# Side-chain changes in a minibinder against a CheW-like domain

The binder covered a largely hydrophobic patch on a bacterial CheW-like domain-containing protein. Strands formed the middle of this surface, with loops and the C-terminal helix around its edges. The 64-residue minibinder reached it mainly through helix 1, the loop that follows, and the end of helix 3.

Target sequence: MPRAVICLHGGNRYAIPLSAVRRVTEMSYVSRVPRAPPSLLGIMNTQGRVACLVDLGPLVGLKARPARPEGKVVMLQRARGEVGIYVSEVAGIADLPAEARDLPERQGAAHAQVDSAEGPVKLIDPEQLQRAIDNLVEA

Starting binder: MTKGEELHVQMFIIIAVYYSELPLDEQVEIFRRAARKNGIEEVEAYVAAFRKTLEEIKEGRRNR

This is the structural model for those sequences.
Amino acid sequence: MPRAVICLHGGNRYAIPLSAVRRVTEMSYVSRVPRAPPSLLGIMNTQGRVACLVDLGPLVGLKARPARPEGKVVMLQRARGEVGIYVSEVAGIADLPAEARDLPERQGAAHAQVDSAEGPVKLIDPEQLQRAIDNLVEA
Amino acid sequence: MTKGEELHVQMFIIIAVYYSELPLDEQVEIFRRAARKNGIEEVEAYVAAFRKTLEEIKEGRRNR
Repeated sequence: MPRAVICLHGGNRYAIPLSAVRRVTEMSYVSRVPRAPPSLLGIMNTQGRVACLVDLGPLVGLKARPARPEGKVVMLQRARGEVGIYVSEVAGIADLPAEARDLPERQGAAHAQVDSAEGPVKLIDPEQLQRAIDNLVEA
Repeated sequence: MTKGEELHVQMFIIIAVYYSELPLDEQVEIFRRAARKNGIEEVEAYVAAFRKTLEEIKEGRRNR
């Protein structure tokens, strides 16, 4: 059964497959980027490297909102680069049920949903997530 | 913003997304070459600013 990092953001629960996650870290200082797309919160330090910090919200059809210091950063697995996804909270790691239902309407990188004891969980398609991030460079 | 300032901003994104693993000097050289290719005036002043900001990001407030 695939394992996922369960994130809370915008009143919803999201699952990012663990295979797509390098690590979860605390927020650090973020340098804003003028004229950046709404999803780009800025540039931050992660373990001595420059990283992009991207708000999950616009990537799943929600409005961008200012990051809060108590939020968390989900650093993505990438062959190159450092990219973190800002979320309001990380609830933990869970095994996903095998059965998922397509969302009636696609919500950016969120494509399907499963039920859990804590309520519905929207599944993040990691390929679409990574594609949205690469598109930031083209903006 | 001037063309140099716009490039400066865009290159931080490019460095983070594609080149964060490279040593500082190589990251700075990527910027210098882009600045020359785009006809930016006072390239070395922009290079110095870019390097300084990268250094601050890599060492600055992350310890606090």

All structures and binding outcomes described here were computed predictions, and none was measured in the lab.

## 1. A16F and V17W

Two neighbours in binder helix 1 became aromatic. A16 had rested against target V50, A51 and C52 and shared a backbone hydrogen bond with E82. V17 had touched target C52, V83 and V137, with its backbone bonded to R78.

Together, A16F and V17W appeared to impair predicted binding, so the starting design remained the current lead. The variant could not be placed reliably on the target. The rings were probably too bulky, although this step did not separate their effects.

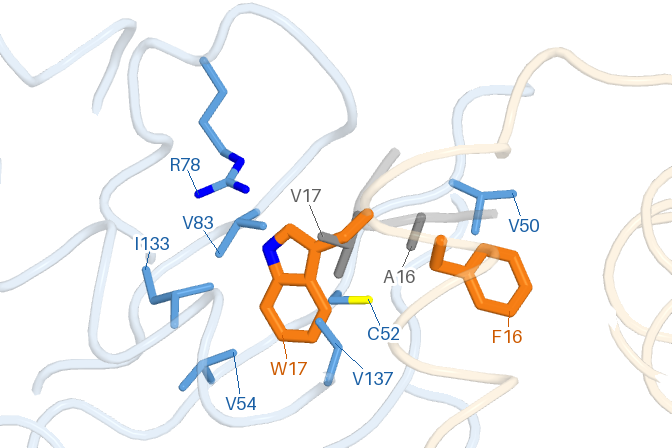
Binder changes A16F and V17W near target V50, C52, V83 and V137, with old side chains in gray, new ones in orange and target residues in blue. Throughout, dashed lines are the polar contacts of just the one model drawn; the description keeps to bonds found in a majority of the models.

## 2. V9N

V9, in binder helix 1, lay against target loop residues V33 and P34 and was replaced with asparagine. Honestly, the V9N mutant looked like a large improvement in the prediction, and it became the current lead.

N9 stayed against P34, while binder I14 lost its contact with target V137. A small polar side chain may suit this edge of the patch, but the contacts did not explain so large a gain.

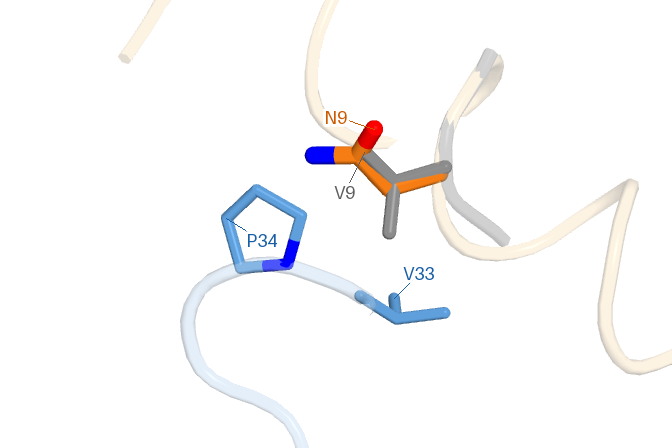
Binder change V9N beside target V33 and P34.

## 3. Y18E

Glutamate replaced Y18 of binder helix 1, which had hydrogen-bonded to target D134 and leaned on V137. The Y18E variant looked like a far worse binder than the current lead when modelled, and was dropped.

No dependable binding arrangement emerged. The change probably removed useful aromatic packing while bringing a negative charge close to the acidic D134.

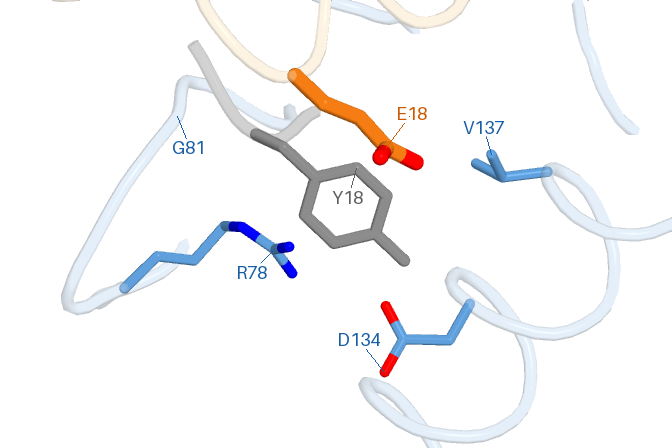
Binder change Y18E, laid onto the earlier design's pose, near target R78, D134 and V137.

## 4. Q10K and K58L

Binder Q10, in helix 1, had hydrogen-bonded to the backbone of target V137 and became lysine. Binder K58, in helix 3, had bonded through its own backbone to target N45 and became leucine. There was reason to expect that the pair made binding stronger, and both changes joined V9N in the current lead.

K10 only grazed target V137, E138 and A139. L58 kept the backbone bond and added contact with target R49 and V50. Elsewhere, binder S20 traded its packing against target G81 and E82 for a hydrogen bond to the E82 backbone, and binder I57 settled against N45. The leucine's added packing was a plausible cause, but neither change was tested alone.

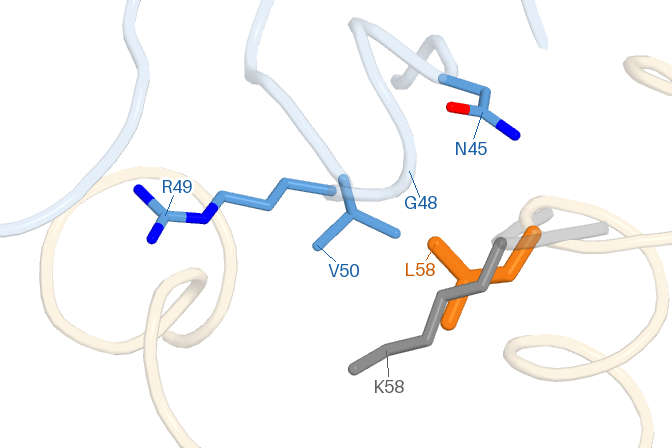
Binder change K58L with target N45, G48, R49 and V50.

## 5. A16I and V17H

Isoleucine replaced binder A16, which sat on target V50, A51 and C52, and histidine replaced binder V17, which faced C52, V83 and V137. If the binder took on both, its engagement with the target was predicted to be severely impaired, so the current lead stood.

The variant had no convincing placement. Crowding at position 16, a polar ring at position 17, or both could have been responsible.

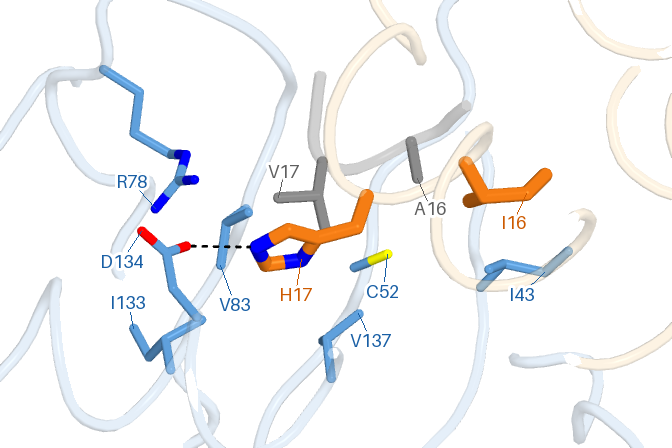
Binder changes A16I and V17H among target I43, C52, V83 and V137.

## 6. E59S

E59, in binder helix 3, only brushed target N45 and was shortened to serine. The sequence containing E59S was predicted to bind with about the same tightness, and was not kept.

S59 made no lasting contact with the target, and the glutamate had probably contributed little.

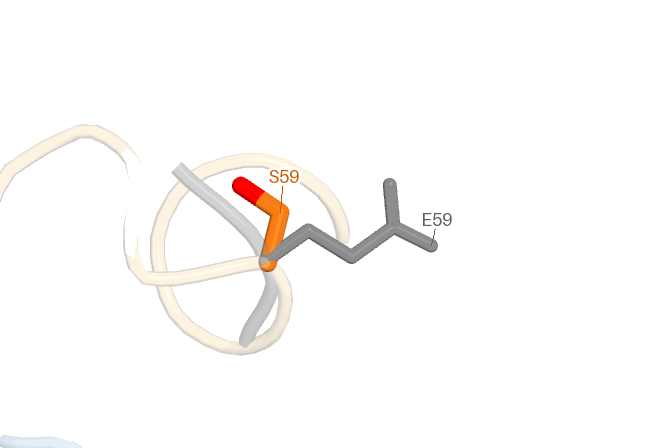
Binder change E59S, with no target residue close enough to be drawn.

## 7. V17L

Binder V17, against target C52, V83 and V137, was lengthened to leucine. V17L appeared to have essentially no effect on predicted binding, and valine stayed.

L17 retained the C52 contact and the backbone bond to target R78, but lost V83 and V137. Among other shifts, binder K10 and I14 came against V137 and binder I13 moved from target V33 to C52. The gains and losses seemed to cancel.

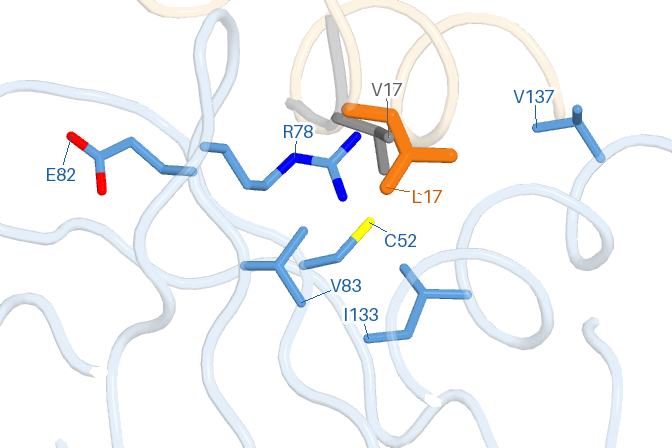
Binder change V17L near target C52, R78, V83 and V137.

## 8. N9Y

Tyrosine replaced binder N9, which touched target P34. Honestly, the N9Y mutant looked like a step backward in modelled binding, and the current lead kept asparagine.

Y9 still lay against P34, while binder S20 lost its hydrogen bond to the target V50 backbone. Valine and tyrosine both fared worse than asparagine, suggesting that extra hydrophobic surface was unhelpful here.

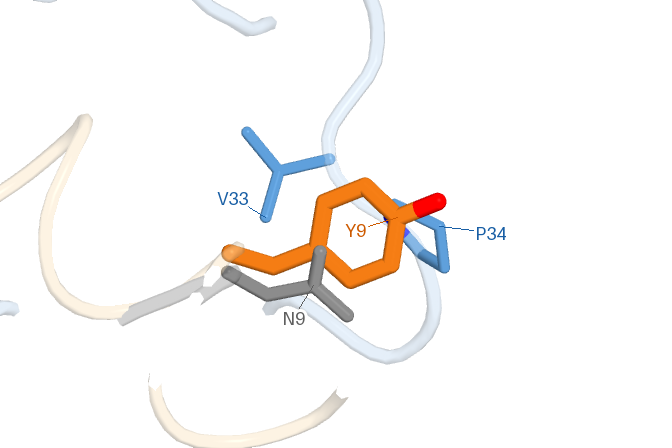
Binder change N9Y beside target V33 and P34.

## 9. K10Y

Binder K10, which skimmed the target's C-terminal V137, E138 and A139, became tyrosine. In the prediction, the K10Y variant looked like neither a better nor a worse binder than the current lead, and it was set aside.

Y10 made only glancing contact with V137 and E138, and binder Y18 gained a hydrogen bond to E138. Position 10 was probably too peripheral for the ring to matter.

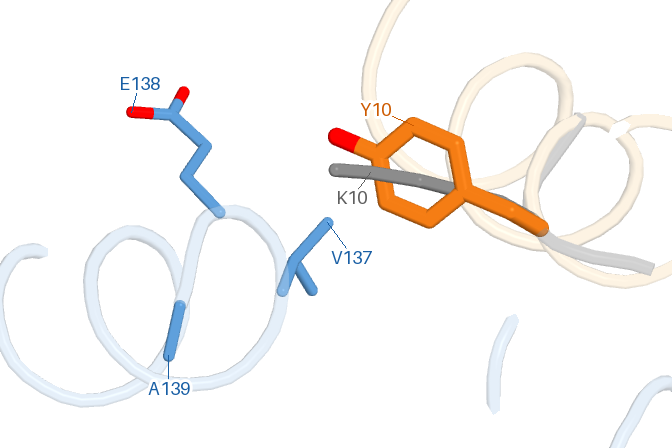
Binder change K10Y near target V137, E138 and A139.

## 10. K10R and V17M

Arginine replaced binder K10, loosely touching the target's C terminus, and methionine replaced binder V17, against C52, V83 and V137. There was reason to expect that the pair made binding neither stronger nor weaker, and the current lead was unchanged.

R10 hydrogen-bonded to the target V137 backbone, and binder I14 regained contact with that residue. M17 kept valine's partners and also reached target I133 and L136. The site seemed to accommodate a flexible hydrophobic chain, although the added contacts brought no net predicted benefit.

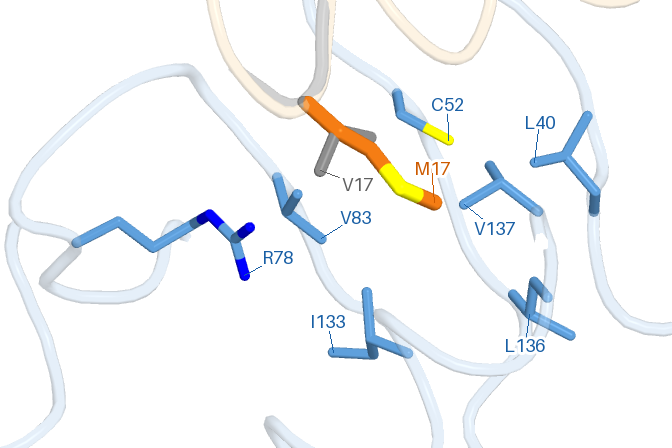
Binder change V17M among target C52, V83, I133, L136 and V137.

## 11. K10D and I57H

Binder K10, at the fringe of the target's C terminus, became aspartate, and I57 in binder helix 3 became histidine. I57 had nestled against target I43, N45 and V50, with its backbone bonded to N45. If the binder took on both changes, its computed engagement would likely be greatly impaired, and neither was kept.

No trustworthy complex was obtained. Histidine may have suited the hydrophobic site poorly, and aspartate may have been repelled by target E138, but their effects could not be separated.

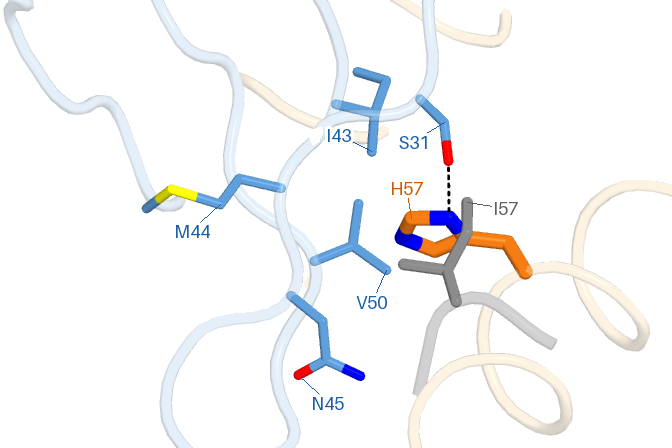
Binder change I57H near target S31, I43, N45 and V50.

## 12. V17L and S20A

Leucine again replaced binder V17 at target C52, V83 and V137, and alanine replaced S20 in the loop after helix 1. S20 had touched target V50 and hydrogen-bonded to the backbones of V50 and E82. The sequence containing both changes bound with roughly unchanged predicted tightness and was not carried forward.

L17 behaved as in step 7. A20 gave up the hydrogen bonds but fitted against V50, G81 and E82, so close packing may have made up for the missing hydroxyl.

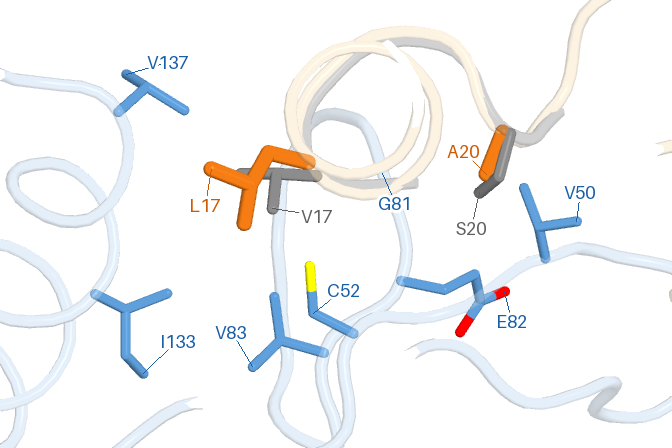
Binder changes V17L and S20A with target V50, C52, G81 and E82.

## 13. I57N

Binder I57, seated on target I43, N45 and V50, became asparagine. I57N appeared to impair predicted binding sharply, and isoleucine stayed.

N57 still touched I43 and V50, and hydrogen-bonded to target S31 and the I43 backbone. Binder S20 lost its bond to the V50 backbone, and binder E21 lost contact with target R80. The new bonds probably could not repay the cost of burying an amide in place of a hydrocarbon.

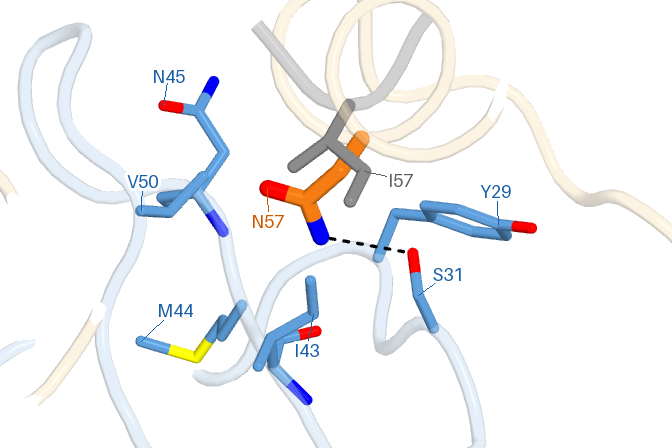
Binder change I57N among target S31, I43, N45 and V50.

## 14. I57E

Glutamate was next placed at binder I57, against the same target I43, N45 and V50. Honestly, the I57E mutant looked like a large step backward in the prediction, and it was discarded.

E57 hydrogen-bonded to target S31, touched I43 and V50, and kept the backbone bond to N45. As with asparagine, the likely problem was pulling a polar group out of water onto a hydrophobic surface.

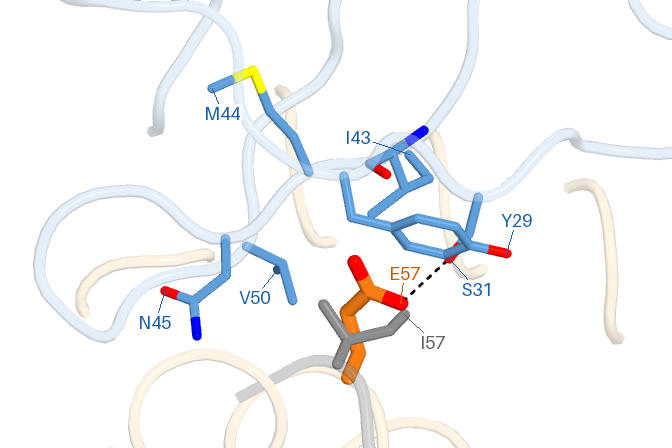
Binder change I57E among target S31, I43, N45 and V50.

## 15. R61M and R62P

R61 and R62, in the binder's C-terminal loop, had no persistent target contacts and became methionine and proline. The double variant looked like neither a better nor a worse binder than the current lead when modelled, so both arginines remained.

M61 stayed unengaged, while P62 met target Y29. That contact at the end of the chain apparently added little.

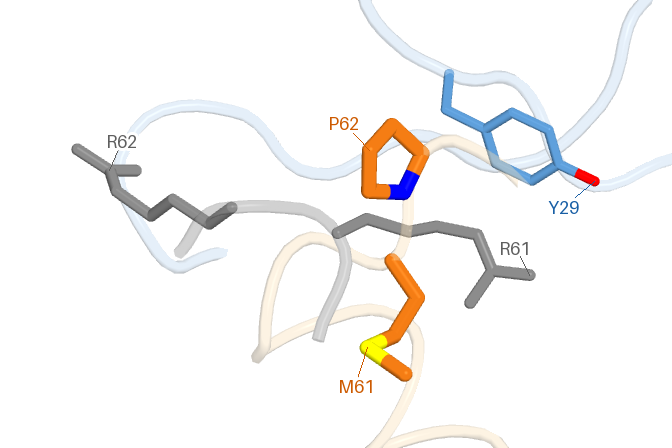
Binder changes R61M and R62P near target Y29, with the old binder laid onto the new pose.

## 16. A16L

Leucine replaced binder A16, which lay close against target V50, A51 and C52 and bonded backbone to backbone with E82. There was reason to expect that A16L made binding much weaker, and alanine was retained.

The variant found no reliable seat on the target. This single change suggested that position 16 had little spare room, consistent with the paired changes in steps 1 and 5.

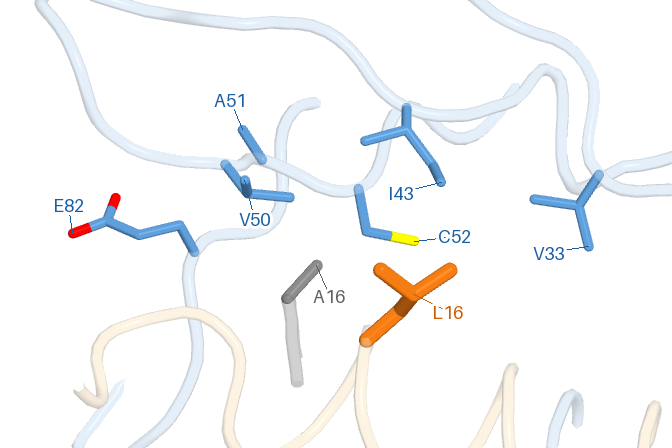
Binder change A16L against target V50, A51, C52 and E82.

## 17. V17H

Binder V17, touching target C52, V83 and V137, became histidine, this time alone. If the binder took on V17H, its engagement was predicted to be heavily impaired, so the current lead held.

H17 hydrogen-bonded to target R78 and D134 and lay against V83, I133 and V137, but left C52. Binder Y18 lost its own bond to D134 and bonded to target E138 instead. Since leucine and methionine were tolerated, the ring's polarity and rigid shape were likelier causes than length.

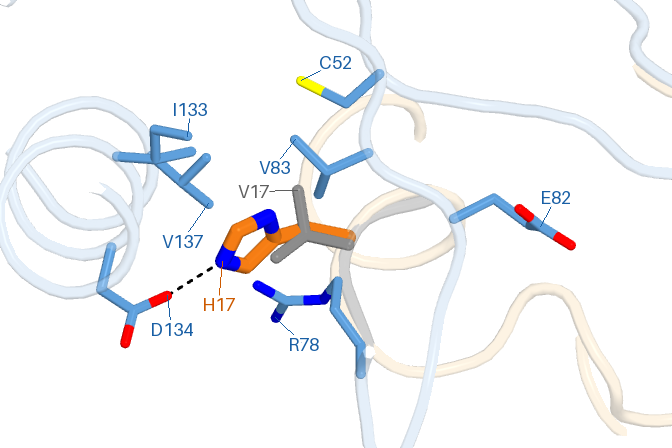
Binder change V17H among target C52, R78, V83, D134 and V137.

## 18. E21H

Histidine replaced binder loop residue E21, which rested on target R80 and hydrogen-bonded to the G81 backbone. The sequence containing E21H was computed to bind about as tightly as the current lead and was not adopted.

H21 made the same contacts, suggesting that a negative charge was not needed beside R80.

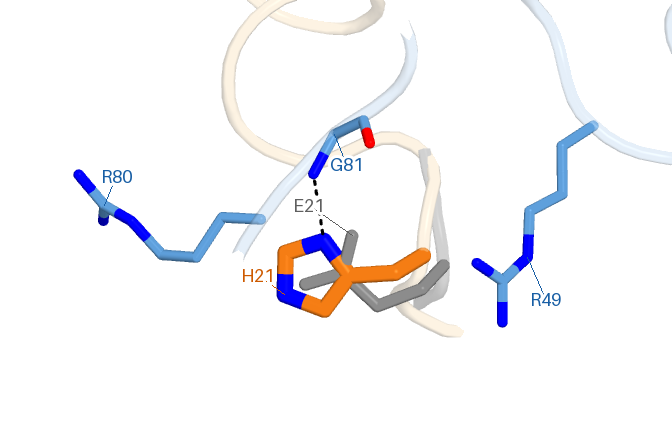
Binder change E21H near target R49, R80 and G81.

## 19. F12L

F12, in binder helix 1, pressed against target I43 and was trimmed to leucine. F12L appeared to improve predicted binding and entered the current lead.

L12 only just reached I43, while binder L58 gained contact with target G48. The smaller side chain may have let the end of helix 3 settle closer to the target.

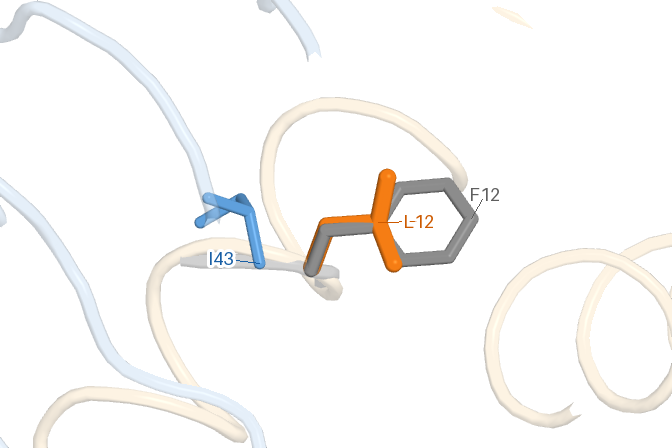
Binder change F12L beside target I43.

## The best design and what the target favored

The best design carried V9N, Q10K, F12L and K58L. It was predicted to bind far better than the start, and its interface was modelled with confidence.

Final binder: MTKGEELHNKMLIIIAVYYSELPLDEQVEIFRRAARKNGIEEVEAYVAAFRKTLEEILEGRRNR

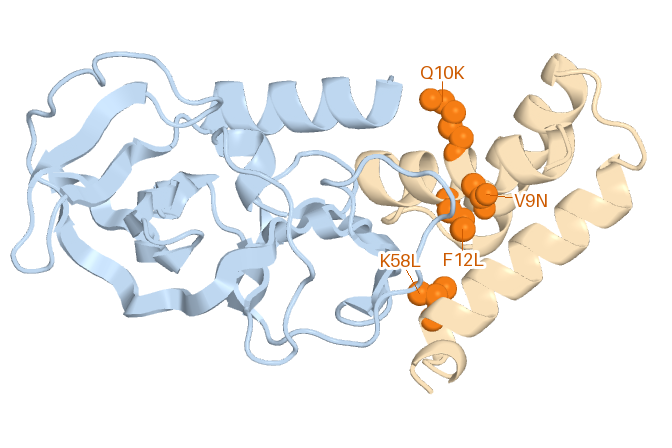
The whole final complex, with the target in pale blue, the binder in pale orange and the side chains that differ from the start as orange spheres.

The predictions favored an interface carried by binder positions 16, 17, 18 and 57. Position 16 called for a very small side chain, alanine, against target V50, A51 and C52. Position 17 suited a nonaromatic hydrophobic residue, with leucine comparable to valine and methionine tolerated alongside K10R. Tyrosine was favored over glutamate at 18, beside target D134 and V137, and hydrophobic isoleucine over every replacement tried at 57, on target I43 and V50.

Around that core, the predictions preferred a small polar asparagine at binder position 9, leucine over phenylalanine at 12, and leucine at 58 together with lysine at 10. Positions 10, 20, 21, 59, 61 and 62 each accepted other residues with little effect. The changes to avoid were added bulk at 16, a ring at 17 or 9, an acid at 18, and a polar or charged side chain at 57. At 17 and 57, new hydrogen bonds did not make up for the loss of a hydrophobic side chain in predicted binding.